Q: The target is a TIR domain-containing protein from Alteromonadales, possibly just one domain of it: MESVFISYSTDASKKAKSVSNYLSKLGVNSFVFEKNLEREVGNHQAQIRNEISNSNSIILILSVRSKDSPWVSHELGIALGLNKQIYVFKTSHNMTLPNYIDTLNLRVLNKLDELDNYYKKIGK

The starting design is a 66-residue minibinder: SRLEMMQRSARNLKNVIRVHERDLAEARRRGDSKKYIKMLEIFVAYNKELYEMALQRIEEYKRELQ

Computed backbone of the complex, before any changes:
């Protein structure tokens, strides 16, 4: 079963849920990972690494908060280190990618139905 | 190729580490909170460890291709 880690900040939780629901319709499980600020950063590290390691791919929901979020960029670093496939989902068509993300030349999606290109199985 | 993708991901991770290092230096200069600075220090250290592991996996894969 294919699984996806969804990386997002709280301003994009509605979009993250929409992406998760769409993936479910395609038979793809997703992990919506909430960060608990009451926990030690080291404990969050192990938890995040385990969830990303168990995922086939990562979707980064790009939003106003996530583009400047050190947690989101950290999760991106983990995904890169584990050689996971990474997609960027823009919450707004007009949103510019931060320079450090733009230079990574990642695949960018703007609409839910574009997920079909990467997650819809053909011929099973 | 798989090797090329592994190498590109490692280079991209190195770039992310540089961004975190820059952020850490700026946070220290601004006198940001100790919690925020510690978080960035942990992120830098963790991603550097992942980078070294990624380089190790690349070298292992190269040996498998021989």

How does it sit?

A: All structures and outcomes here are computed predictions, untested by experiment. The binder lays two helices against a mostly helical site. On helix 1, Asn12 meets target Leu80 and Leu104, Leu13 covers target Gly77, Val19 touches target Tyr100, and His20 hydrogen-bonds to target Ser73. On helix 2, Phe43 rests against target Pro70, Trp71 and His74, Tyr46 and Leu50 share target Ile78, and Arg57 hydrogen-bonds to the backbone of target Gly81.

Q: Can the binder changes Met6→His/Phe43→Leu be regarded as beneficial?

A: No, they are predicted to be highly detrimental. Met6, on helix 1, only grazes target Asn83, so losing the well-packed Phe43 ring is the likelier cause. However, the variant cannot be placed reliably, and neither change is isolated.

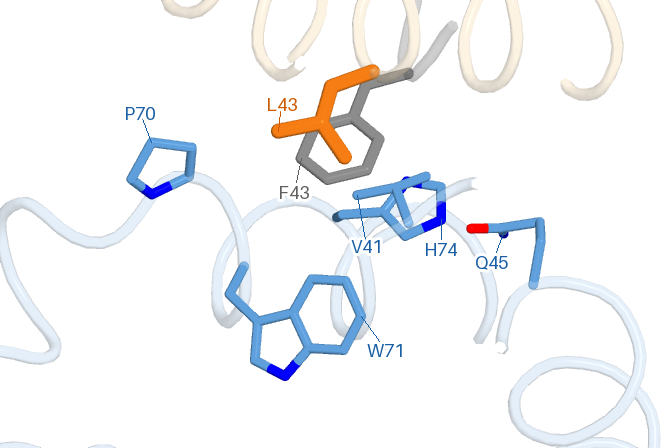
Phe43→Leu is shown with the old side chain gray, the new one orange, and target residues including Pro70, Trp71 and His74 blue. Dashes in these pictures mark polar contacts in a single prediction; the text follows the consensus of the predictions, so the two can differ.

Q: Does Lys38→Arg weaken or strengthen binding?

A: Neither; predicted binding is steady. This helix 2 position keeps its positive charge and makes no lasting target contact either way.

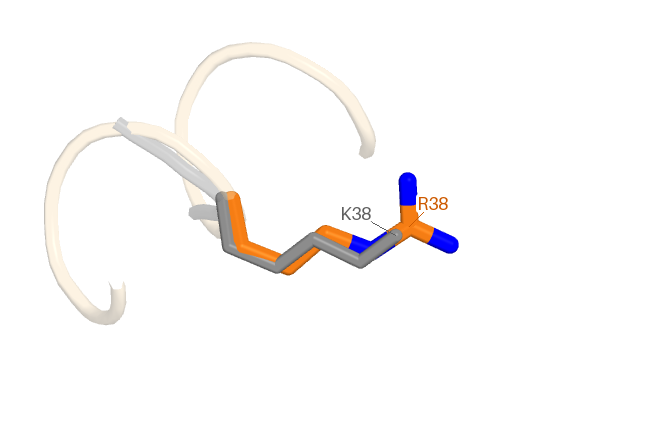
Lys38→Arg is shown with no target residue close enough to draw.

Q: If Ile42→Arg were the only difference, would binding remain the same?

A: Yes, it is expected to stay about level. Ile42, on helix 2, leans on target Val41, while arginine merely brushes Val41 and Gly42 in that loop. This hydrophobic contact seems dispensable.

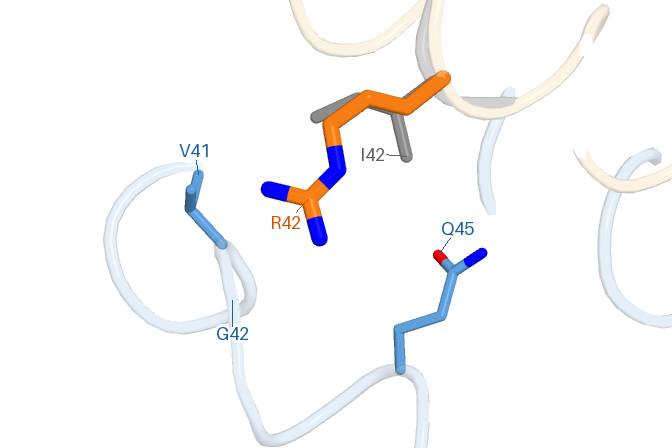
Ile42→Arg appears beside target Val41, Gly42 and Gln45.

Q: Would the Met39→Tyr variant bind better or worse?

A: Far worse, by prediction. Met39, on helix 2, fits against target Val41 and Pro70, whereas the variant finds no convincing position. A bulky, rigid ring may not fit where a flexible chain does.

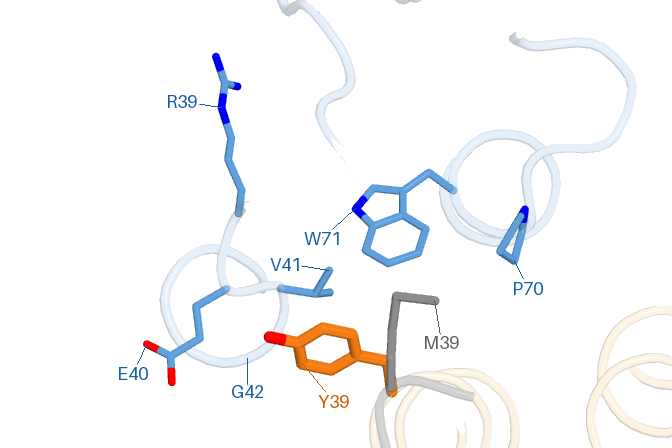
Met39→Tyr appears with target residues including Val41, Pro70 and Trp71.

Q: Is Ser9→Phe helpful for engaging the target?

A: No, modelled binding falls sharply. Ser9, on helix 1, lies just within reach of target Leu80 and Asn83. With phenylalanine the placement becomes uncertain, perhaps because the ring crowds that surface.

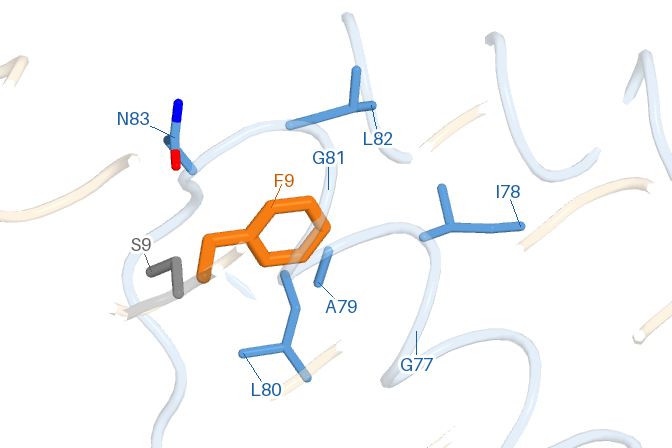
Ser9→Phe is overlaid on the earlier pose, near target Leu80, Gly81 and Asn83.

Q: Does Met39→Asp strengthen binding or weaken it?

A: Neither, in the prediction. Aspartate keeps the contact with target Val41 but loses target Pro70, while binder Lys35 gains a hydrogen bond to the backbone of target Leu37. Position 39 apparently tolerates charge better than aromatic bulk.

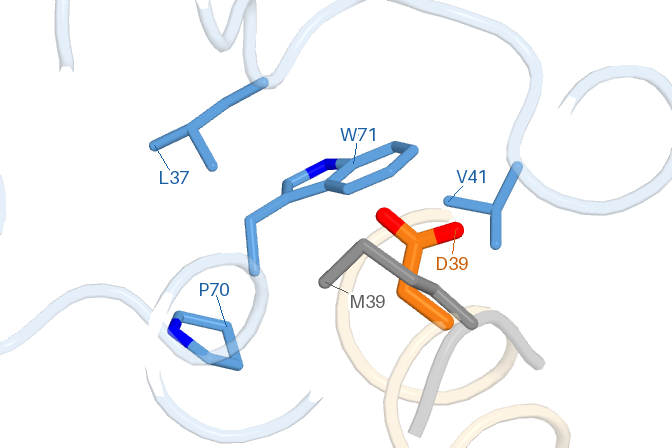
Met39→Asp is drawn with target Leu37, Val41, Pro70 and Trp71.

Q: With only Met6→Glu/His20→Arg changed, would binding stay the same?

A: No, a large decrease is predicted. Met6 scarcely reaches the target, but His20 both touches and hydrogen-bonds to target Ser73. A long, charged arginine may fit poorly there, though with paired changes and no dependable structure, the cause stays open.

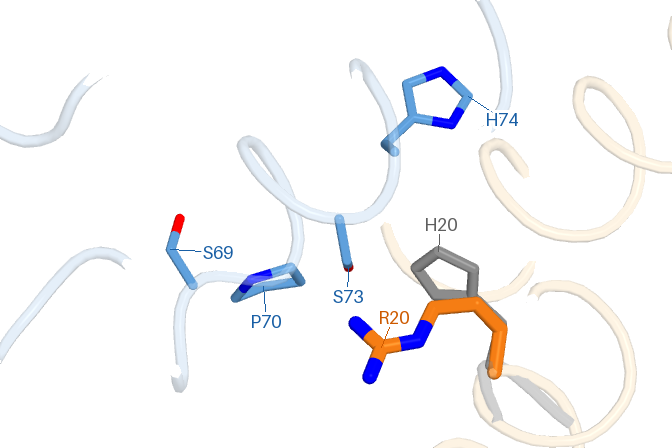
His20→Arg is overlaid on the earlier pose, beside target Ser69, Pro70, Ser73 and His74.

Q: Would Met39→Leu/Leu50→Tyr bind better or worse than the incumbent?

A: Worse, as modelled, so the starting design remains the incumbent. Leu39 keeps methionine's partners. Further along helix 2, Tyr50 retains target Ile78 and adds target Arg49. Binder Leu13 gains target Leu80, but binder Tyr46 loses target Ile78. The new ring may disturb its neighbour's packing, although this round cannot separate the changes.

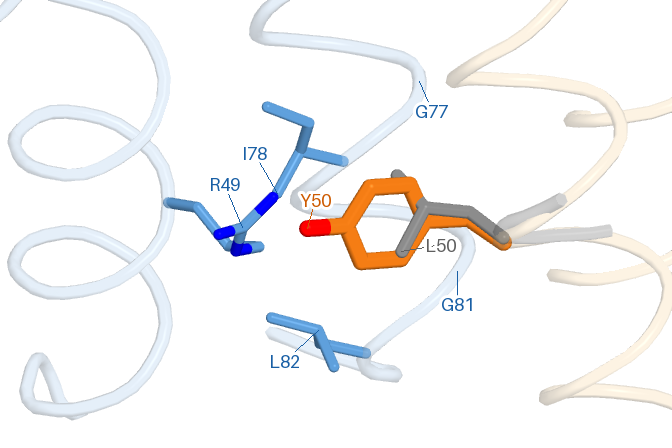
Leu50→Tyr is shown among target residues including Arg49, Ile78 and Leu82.

Q: Can Asn15→Lys be considered beneficial?

A: Yes, the predicted gain is large, and this variant becomes the incumbent. Asn15, on helix 1, has no stable partner on the target. Lysine hydrogen-bonds to the backbone of target Thr103 and lies against target Leu104. Its length probably lets the amino group reach a carbonyl while its carbon chain covers the leucine.

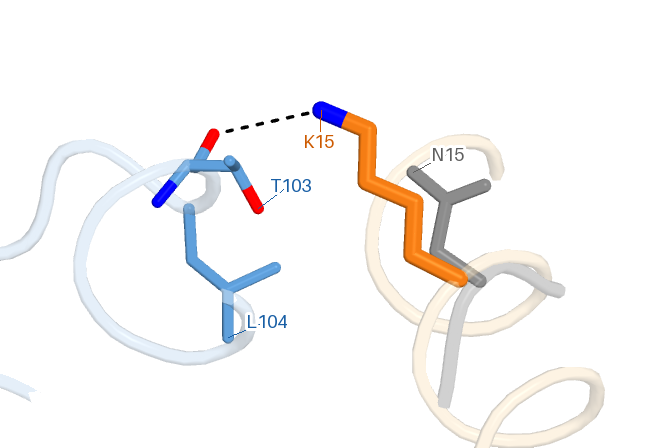
Asn15→Lys appears beside target Thr103 and Leu104.

Q: With Lys15 carried forward, does Lys38→Arg weaken or strengthen binding?

A: Neither; computed binding holds steady. Both side chains still lack a persistent target contact.

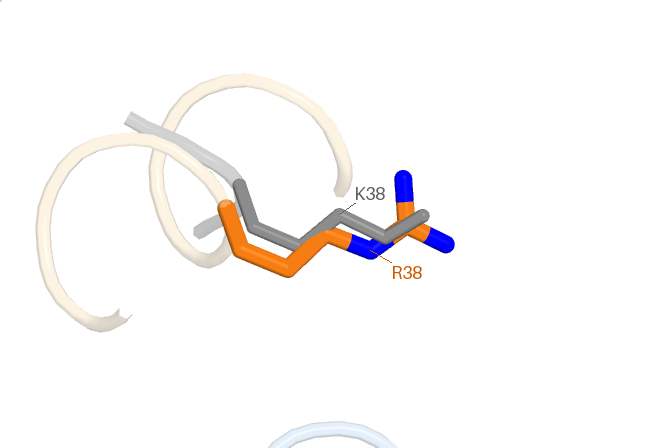
Lys38→Arg is drawn without target residues, as none is near enough.

Q: If Leu13→Gln/Asn47→His were the only difference from the incumbent, would binding hold?

A: No, it is expected to drop steeply. Leu13 covers target Gly77, and Asn47, on helix 2, hydrogen-bonds to target His74. The variant has no trustworthy placement. Polar glutamine may suit the flat glycine patch poorly, or histidine may spoil the hydrogen bond, or both.

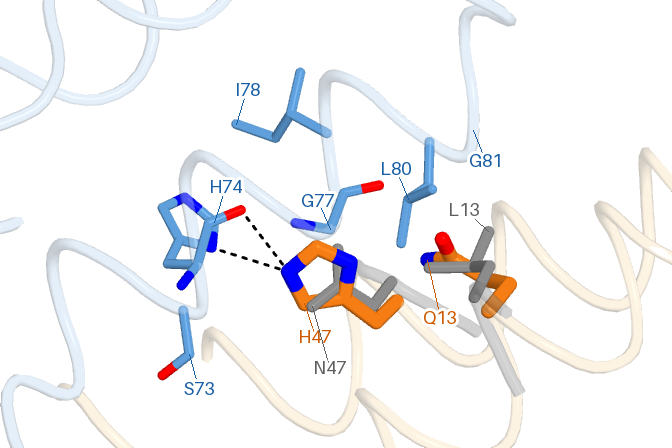
Leu13→Gln/Asn47→His is shown with target residues including His74, Gly77 and Ile78.

Q: Would the Tyr36→Arg variant fare better or worse?

A: Neither; predicted binding is about the same. Tyr36, on helix 2, rests on target Pro70, which arginine hardly reaches. Binder His20 and Leu40 also lose that proline, and binder Lys35 loses a hydrogen bond to the backbone of target Glu38. These contacts appear to add little.

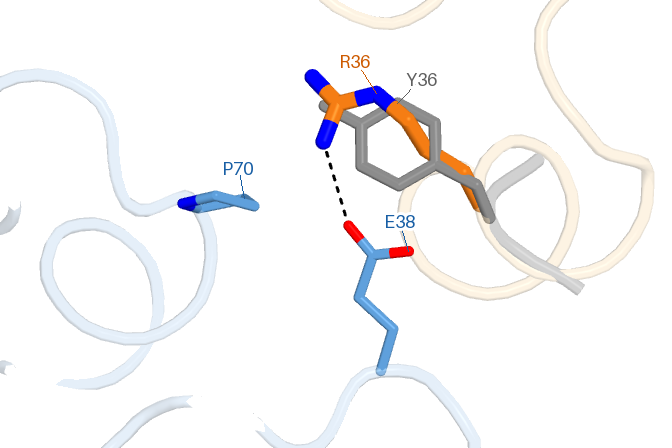
Tyr36→Arg appears near target Glu38 and Pro70.

Q: Does Lys15→Ser benefit engagement of the target?

A: No, it is modelled as detrimental, so Lys15 stays. Serine loses the bond to target Thr103 and only skims target Leu104, supporting the idea that reach matters here. Binder Lys35 also loses its bond to target Glu38.

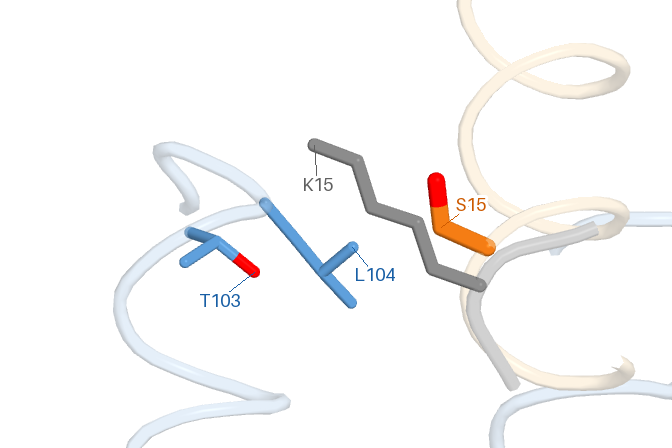
Lys15→Ser is drawn beside target Thr103 and Leu104.

Q: Does Ser9→Asn/Ile42→Asn weaken or strengthen binding?

A: It strengthens predicted binding, and both changes join the incumbent. Where serine made glancing contact, Asn9 packs against target Leu80 and hydrogen-bonds to target Asn83. Asn42 gives up target Val41 and just grazes target Gln45.

Elsewhere, binder Met5 and Val16 gain contact with target Asn83 and Ser73 respectively, and binder His20 bonds to the backbone of target His74. Binder Lys35 and Tyr46 lose hydrogen bonds to target Glu38 and Arg49. A modest amide plausibly suits position 9 better than phenylalanine does, but neither change can take sole credit.

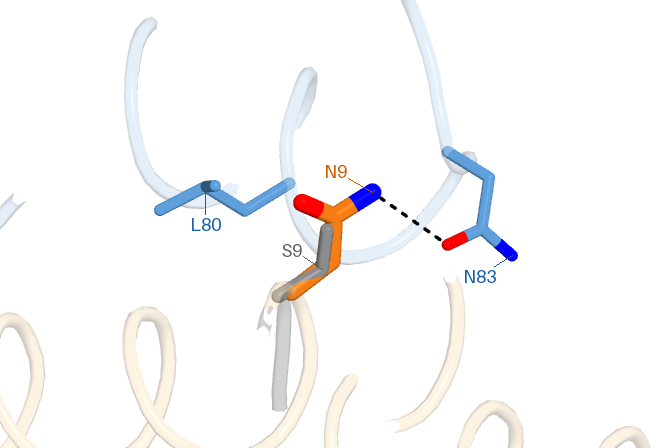
Ser9→Asn is shown with target Leu80 and Asn83.

Q: If Lys38→Arg were the only difference from this incumbent, would binding remain the same?

A: Yes, roughly, according to the prediction. Residue 38 still has no steady partner. Shifts elsewhere, including binder Tyr46 regaining its bond to target Arg49, bring no clear net gain.

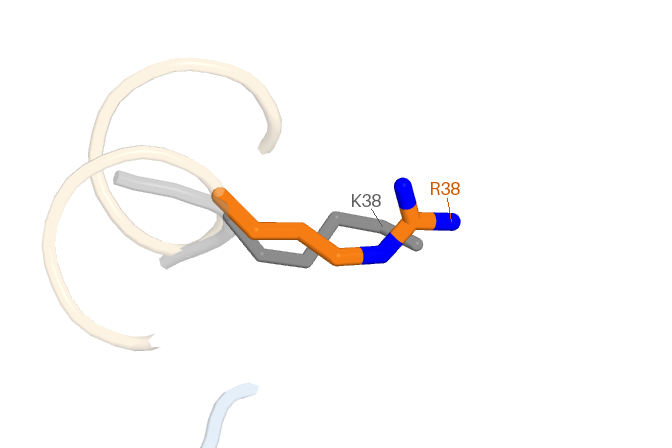
Lys38→Arg appears with no target residue in drawing range.

Q: Would His20→Leu bind better or worse than the incumbent?

A: Better, as computed, and it is carried forward. His20 touches target Pro70, Ser73 and His74, hydrogen-bonding to the last two, while leucine simply rests on Ser73. Binder Lys35 gains target Val41 and binder Tyr46 bonds to target Arg49, but binder Val16 and Met39 lose target Leu76 and Pro70 respectively. The contacts don't readily explain the gain; leucine may just cost less to bury than polar histidine.

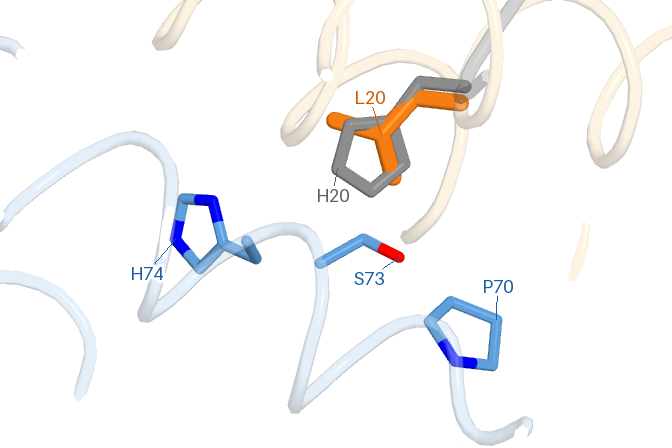
His20→Leu is drawn beside target Pro70, Ser73 and His74.

Q: Can Met39→Leu be regarded as beneficial?

A: No, it is predicted to be inconsequential and is not kept. Both hydrophobic side chains lean on target Val41, and binder Phe43 adds a contact with target Gln45. This points toward Leu50→Tyr as the cause of the earlier paired loss, though the background differs.

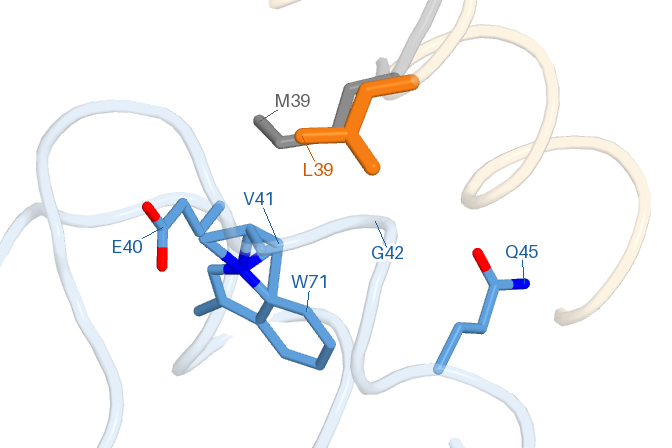
Met39→Leu appears with target residues including Val41, Gln45 and Trp71.

Q: Which design comes out best overall?

A: The one carrying Ser9→Asn/Asn15→Lys/His20→Leu/Ile42→Asn, which has a confidently modelled interface and is predicted to bind far better than the start: SRLEMMQRNARNLKKVIRVLERDLAEARRRGDSKKYIKMLENFVAYNKELYEMALQRIEEYKRELQ

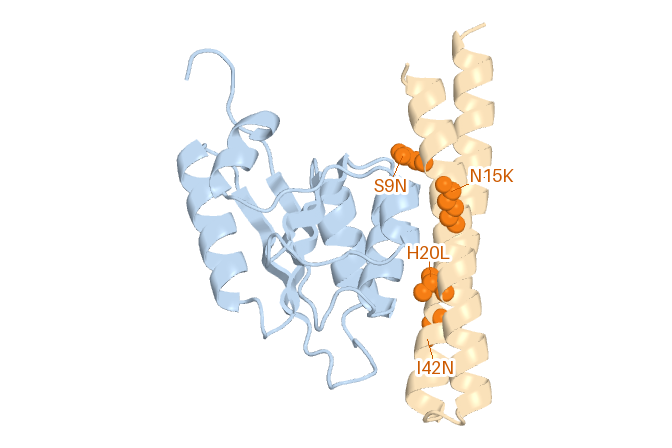
The final complex shows the target in pale blue and the binder in pale orange, with side chains that differ from the start as orange spheres.

Q: What does this target want from a binder?

A: On binder helix 1, the predictions favor a long hydrogen-bond donor at 15, reaching target Thr103 and Leu104, and leucine at 20 against target Ser73. Paired changes more tentatively support a small amide at 9 beside target Asn83 and a hydrophobic residue at 13 over target Gly77.

On helix 2, again from paired changes, they favor keeping aromatic Phe43 against target Pro70, Trp71 and His74, Asn47 bonded to that histidine, and Leu50 alongside Tyr46 on target Ile78.

Binder positions 36, 38 and 42 tolerate the changes tried, and 39 accepts aspartate or leucine. The predictions argue against aromatic bulk at 9 and 39, a short side chain at 15 and, less certainly, tyrosine at 50 or arginine at 20.